The surface that the binder covers on large ribosomal subunit protein bL25, from Desulfobulbales, runs from a hydrophobic patch on a helix across strands and loops dotted with charged side chains. The binder is a 65-residue minibinder with two helices. All structures and outcomes here are computed, and none has been measured in an experiment.

Target sequence (possibly one domain of the protein): MITKEIATSIREVFGKGPVRRLRGEGKTPGVVYSGGDEAIALEFETKTLFQELLDIQGRNAVITLKIDDGSEKNVLVKEIQTDPLKDTLFHADFLEIDLQKSVQFKVPLVYVGKAKGEDFGGITQIDKTSLVVEGKPLDIPDDCVINVTDLGIGDKITAADVSLPDGVSLISNSEMVCVSVSAP

Starting binder: HEPMSEERYLRASARLKKRFHEVRAEYKKGPDSPRGRRLARELLDLMQAQIELDEELIQWLRENQ

Predicted structure:
Amino acid sequence: MITKEIATSIREVFGKGPVRRLRGEGKTPGVVYSGGDEAIALEFETKTLFQELLDIQGRNAVITLKIDDGSEKNVLVKEIQTDPLKDTLFHADFLEIDLQKSVQFKVPLVYVGKAKGEDFGGITQIDKTSLVVEGKPLDIPDDCVINVTDLGIGDKITAADVSLPDGVSLISNSEMVCVSVSAP
Amino acid sequence: HEPMSEERYLRASARLKKRFHEVRAEYKKGPDSPRGRRLARELLDLMQAQIELDEELIQWLRENQ
Repeated sequence: MITKEIATSIREVFGKGPVRRLRGEGKTPGVVYSGGDEAIALEFETKTLFQELLDIQGRNAVITLKIDDGSEKNVLVKEIQTDPLKDTLFHADFLEIDLQKSVQFKVPLVYVGKAKGEDFGGITQIDKTSLVVEGKPLDIPDDCVINVTDLGIGDKITAADVSLPDGVSLISNSEMVCVSVSAP
Repeated sequence: HEPMSEERYLRASARLKKRFHEVRAEYKKGPDSPRGRRLARELLDLMQAQIELDEELIQWLRENQ
């Protein structure tokens, strides 16, 4: 999981009119949720937030919000709303996380190599593209690489066979088949 | 309106990934143009769509213990 720092300010304007004017000043409204119900209203420099969100696209990221009161919050992106007429950000929501508390997270599977069973007419069948795992946010990998090169006809790789970093445990069913090579 | 399943997730995620790579390739050709700004917004919309799809999958897995 990658990390990013984003500067933000506590937002003191609310309601449709004032928030619209905020966007006209080059700022994007947002919130951060902590522990379920409580939300802290934030505002971001639109250009900065837009660029930072583009930089993390396609990857799992922990964002450190640097709030102007001197506090910091470690967050995940919860929701992004865009304005298709202006091609810009409309609103952004974040979920505060505790870096020391385990969370469940979906991790992509990346298959590499050509199964040796294909040289003998075998058919590689990919059944899973992700696993759900549990661990501390910064311990969770961006993806899990599965090398299929050594798979012959009749071989398979299950979720239990996937290598996970220390501190990360499998939540998906361990007997679940991720990839197999079947006879023609 | 299709209910969540592993098969639905796989199809939807594959479409999002394919679209993401297509849009990113076009974005890199001219990121500072009016077209580039539109493409950057589309990349963020694809990020949001993937977030929603992943949340649906995780919720479905919890409900199907």

Each round makes substitutions in the reference, the best binder so far, which is initially the starting design.

## Round 1

What happens with Ala40Asn/Leu46Gln, both in the binder's second helix?

Prediction: The design ranks far lower, and the model cannot place it reliably. Ala40 lay against target Phe50 and Leu54, while Leu46 had no regular partner on the target. A polar amide may suit that hydrophobic patch poorly, but losing Leu46 could also unsettle the binder's fold.

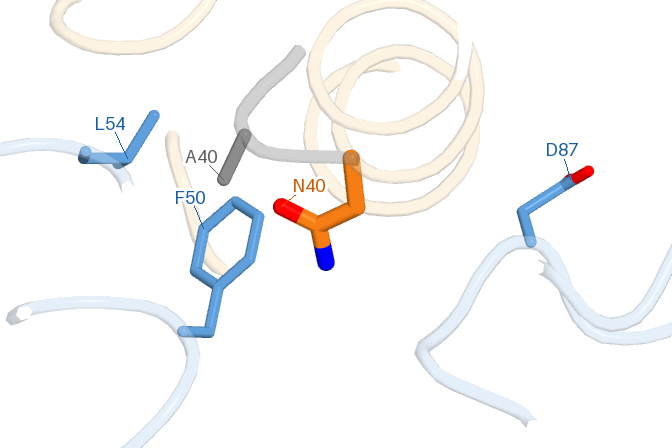
Ala40Asn near target Phe50, Leu54 and Asp87, with the old side chain gray, the new one orange and target residues blue. Only one of the repeated predictions is pictured each time, with dashes for its possible hydrogen bonds; the text follows the consensus of the predictions, so the two can differ.

## Round 2

How does Ser13Glu, in the first helix, fare?

Prediction: The modelled interface improves greatly. Ser13 made no lasting contact, whereas the longer, negatively charged glutamate forms a salt bridge with target Lys106 and a hydrogen bond to target Thr129, which probably explains the gain. Binder Ile51 also meets target Val77. This design becomes the reference.

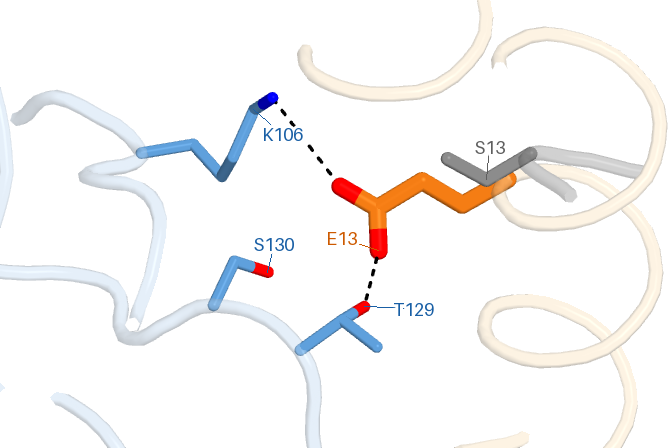
Ser13Glu with target Lys106, Thr129 and Ser130.

## Round 3

What follows from Lys17Tyr/Leu44His, one in each helix?

Prediction: The design falls far below the reference and has no dependable binding pose. Lys17 only grazed target Thr129, but Leu44 nestled among target Phe50, Leu53 and Leu54. A polar histidine in that hydrophobic cluster is the likelier cause, although neither substitution is tested alone.

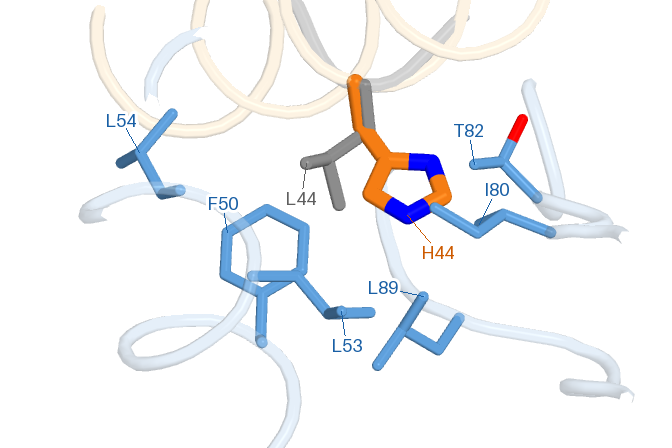
Leu44His, laid onto the earlier design's pose, with target Phe50, Leu53, Leu54, Ile80, Thr82 and Leu89.

## Round 4

Where does Tyr9Ser/Ala40Leu leave the design?

Prediction: It ranks much lower, and the binder takes a different pose. Tyr9 brushed target Lys106 and Ser130, and serine has no consistent contact. Leu40 keeps target Phe50 but exchanges target Leu54 for Asp87. Leucine may be too bulky here, though the lost aromatic ring could also contribute.

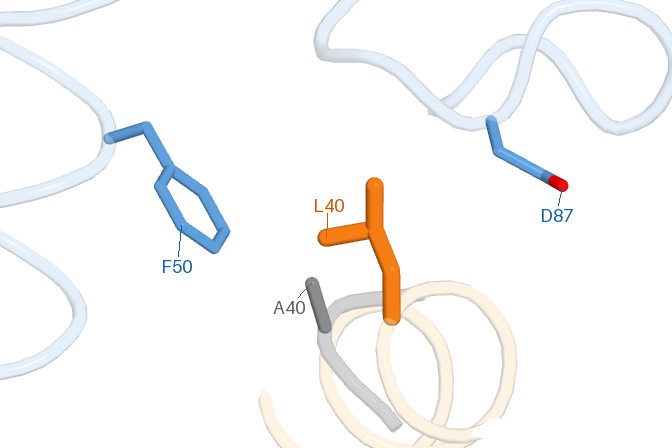
Ala40Leu with target Phe50 and Asp87, the old binder laid onto the new pose.

## Round 5

What does Arg41Gln do in the second helix?

Prediction: Predicted affinity decreases sharply. Arg41 rested against target Thr82, Pro84 and Asp87, forming a salt bridge with the aspartate. Neutral glutamine loses that bridge and the proline contact. It gains hydrogen bonds to the backbone of target Asp83 and Thr88, but these apparently cannot replace the charge pair.

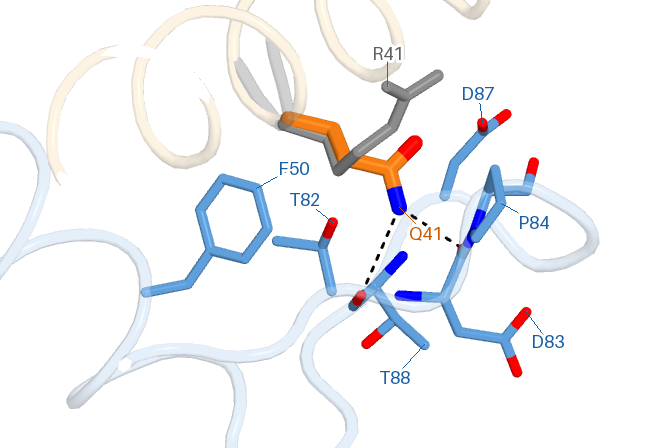
Arg41Gln with target Phe50, Thr82, Asp83, Pro84, Asp87 and Thr88.

## Round 6

How does Glu13Ser/Leu57Tyr compare with the reference?

Prediction: The modelled interface deteriorates. Returning to serine removes the links to target Lys106 and Thr129, and binder Ile51 leaves target Val77. Tyr57 simply lies against target Val132, as leucine did. Given round 2, the missing glutamate is the probable cause.

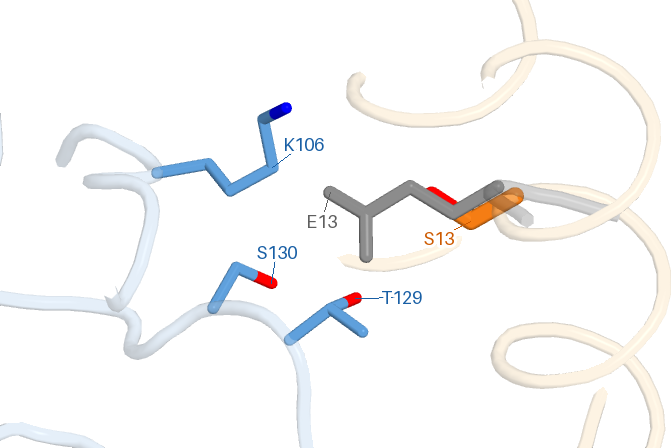
Glu13Ser with target Lys106, Thr129 and Ser130.

## Round 7

What is the effect of Ala49Lys, in the second helix?

Prediction: The design ranks lower. Neither side chain has a stable contact with the target, so direct contacts do not explain the result. Elsewhere, binder Leu61 reaches target Ser172, and binder Arg62 loses a hydrogen bond to target Gln104.

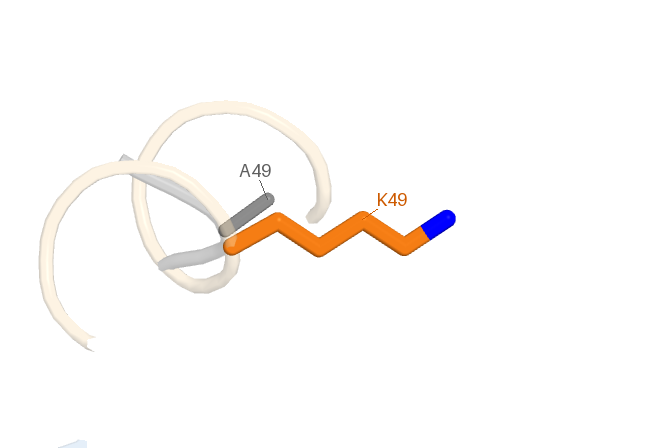
Ala49Lys, with no target residue close enough to be drawn.

## Round 8

What comes of Glu6Leu, early in the first helix?

Prediction: There is a large decrease in predicted affinity. Glu6 formed a salt bridge with target Lys128 and leaned on target Met176, while leucine only skims the lysine. This spot seems to need the negative charge, and a new hydrogen bond from the backbone of binder Leu43 to target Gln57 does not compensate.

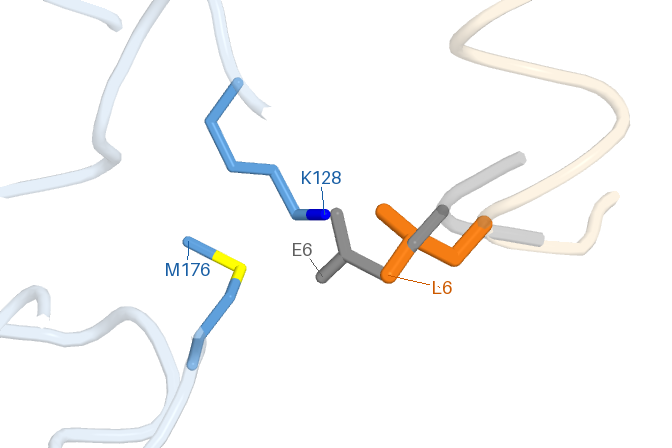
Glu6Leu with target Lys128 and Met176.

## Round 9

And what of Glu13Leu, further along that helix?

Prediction: The modelled interface deteriorates markedly. Leucine sits loosely beside target Lys106 and Thr129, unable to make glutamate's salt bridge or hydrogen bond. Binder Tyr9 settles against Lys106, and binder Arg62 loses its bond to target Gln104. Taken with the serine results, this suggests that position 13 needs a polar group with enough reach.

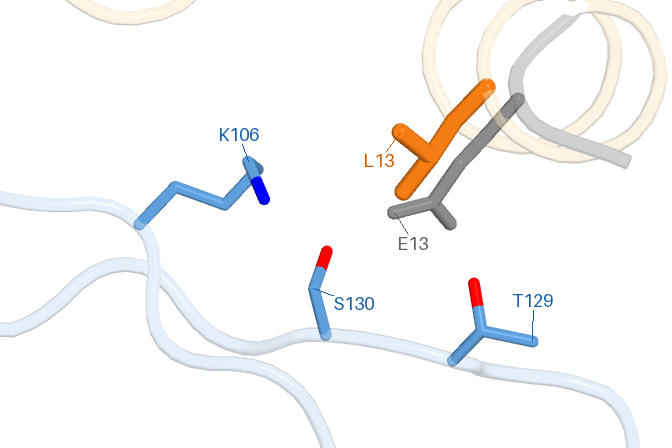
Glu13Leu with target Lys106, Thr129 and Ser130.

## Round 10

What happens with Leu57Tyr/Arg62Ile, late in the second helix?

Prediction: Predicted affinity increases. Tyr57 keeps the contact with target Val132 and adds a hydrogen bond to target Lys128, which it lacked in round 6. Ile62 rests against target Gln104 where arginine made a hydrogen bond. Binder Met47 also meets target Gln57, and binder Gln65 bonds to the backbone of target Ile171. The credit cannot be divided, and both substitutions enter the reference.

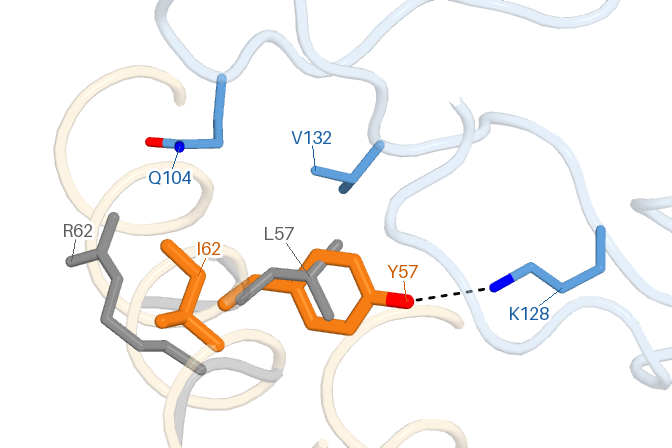
Leu57Tyr/Arg62Ile with target Gln104, Lys128 and Val132.

## Round 11

How does the design respond to Arg41Lys?

Prediction: It ranks lower. Lysine retains the positive charge and lies along target Thr82, Asp83, Pro84 and Asp87, yet makes no salt bridge. Nearby contacts shift too, with binder Leu44 trading target Leu54 for Thr82. Charge alone seems insufficient, perhaps because arginine's longer, forked tip is better placed to meet Asp87.

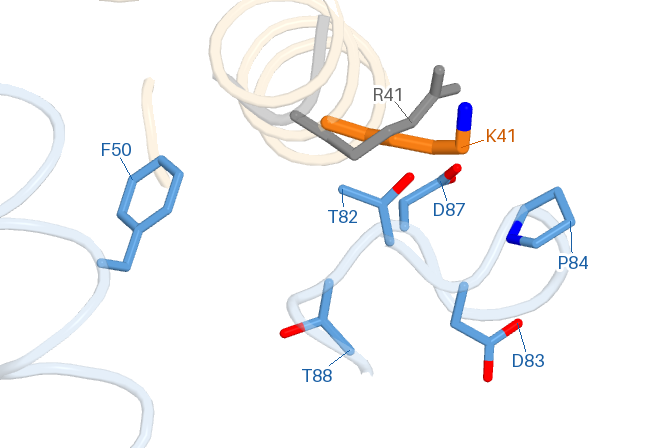
Arg41Lys with target Phe50, Thr82, Asp83, Pro84, Asp87 and Thr88.

## Round 12

What does Tyr9Trp bring to the first helix?

Prediction: The ranking is essentially unchanged. Tryptophan presses against target Lys106, which tyrosine only brushed. However, binder Glu6 leaves target Met176, and binder Glu13 loses its hydrogen bond to target Thr129, so gains and losses may cancel. The reference keeps Tyr9.

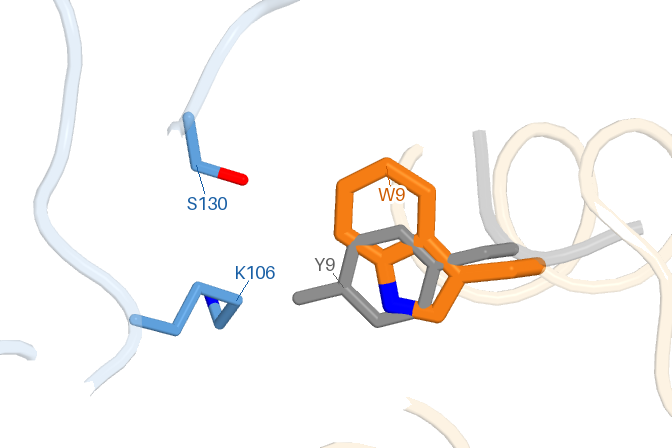
Tyr9Trp with target Lys106 and Ser130.

## Round 13

How does Arg38Ser/Ala40Gly turn out?

Prediction: Predicted affinity stays about level. Position 38 loosens its contact with target Asp87, as does position 40 with target Phe50 and Leu54, while binder Tyr27 moves against Leu54. Neither original side chain appears essential, but the pair is not carried forward.

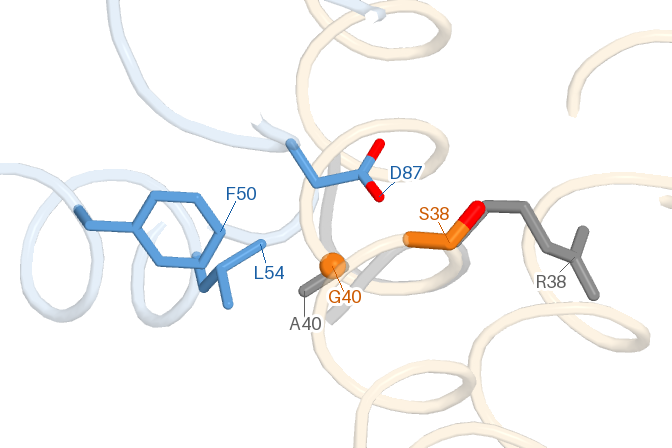
Arg38Ser/Ala40Gly with target Phe50, Leu54 and Asp87.

## Round 14

What results from Arg38Tyr/Arg41Lys?

Prediction: The modelled interface deteriorates. Tyr38 lies against target Asp87 as arginine did, and Lys41 again keeps its neighbours without forming the salt bridge. Arg41Lys ranked lower on its own, so it may account for this result, with no rescue from the tyrosine.

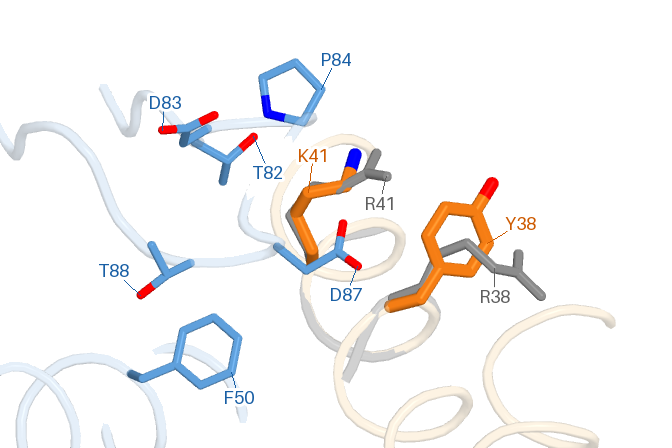
Arg38Tyr/Arg41Lys with target Phe50, Thr82, Asp83, Pro84, Asp87 and Thr88.

## Round 15

Where does Ala40Val/Glu55Arg place the design?

Prediction: It ranks roughly alongside the reference, which stays as it is. Val40 keeps target Phe50 but not Leu54. Arg55 replaces the salt bridge to target Lys78 with a hydrogen bond to that residue's backbone. Binder Leu44 and Met47 lose some hydrophobic contacts while binder Tyr9, Phe20 and Tyr27 gain contacts, possibly balancing the account.

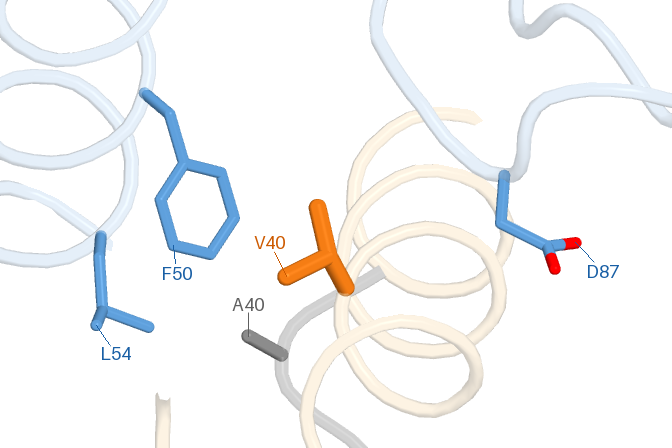
Ala40Val with target Phe50, Leu54 and Asp87.

## Round 16

What follows from Ala40Gly/Leu61Ala, near opposite ends of the second helix?

Prediction: The design ranks higher and becomes the reference. Gly40 has only slight contact with target Phe50 and Leu54, while Ala61 still reaches target Val132. Binder Glu6, Tyr9 and Leu10 gain close contact with target Lys128, Lys106 and Thr129, respectively. Binder Glu13 loses its salt bridge, and binder Ile58 leaves target Gln104. Smaller side chains may let the helices settle differently, but neither substitution is isolated.

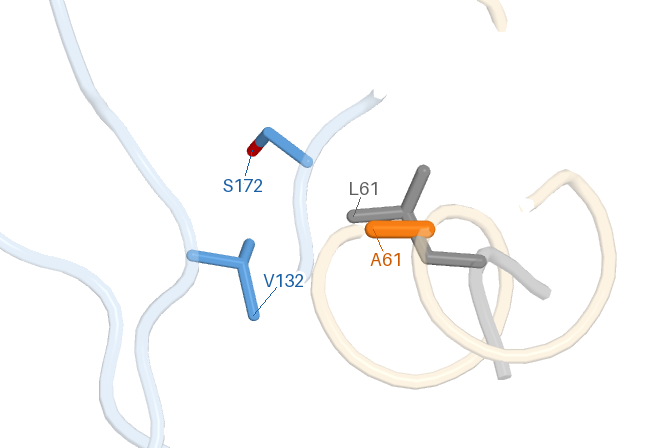
Leu61Ala with target Val132 and Ser172.

## The final design

The best design carries Ser13Glu/Ala40Gly/Leu57Tyr/Leu61Ala/Arg62Ile. It ranks far higher than the start, and its interface is predicted with confidence.

Final binder: HEPMSEERYLRAEARLKKRFHEVRAEYKKGPDSPRGRRLGRELLDLMQAQIELDEEYIQWAIENQ

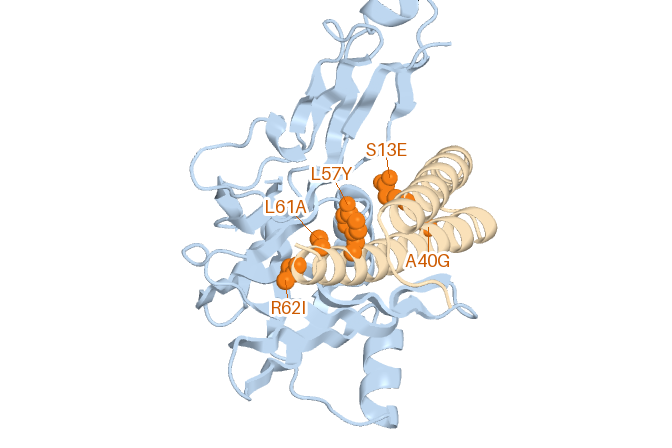
The whole final complex, with the target pale blue, the binder pale orange and side chains that differ from the start as orange spheres.

## What this target wants

The predictions favor a hydrophobic centre flanked by well-placed charges. Binder Leu43, Leu44 and Met47 cover the patch formed by target Phe50, Leu53, Leu54, Ile56 and Ile80. Beside them, position 40 appears to suit a small residue: designs with glycine or valine hold level or improve, although always alongside another substitution.

Single substitutions give the clearest evidence. They favor binder Arg41 facing target Asp87, Glu6 facing target Lys128, and Glu13 near target Lys106 and Thr129, though Glu13 keeps only its hydrogen bond in the final model. Binder Asp54 pairs with Lys106 but is never varied. Toward the binder's end, the predictions favor Tyr57 and Ala61 over target Val132 and Ile62 against target Gln104, each adopted as part of a pair.

The predictions argue against leucine at binder positions 6 and 13, serine at 13, glutamine or lysine at 41, and lysine at 49. Less certainly, because other substitutions came with them, they also disfavor histidine at 44 and asparagine or leucine at 40.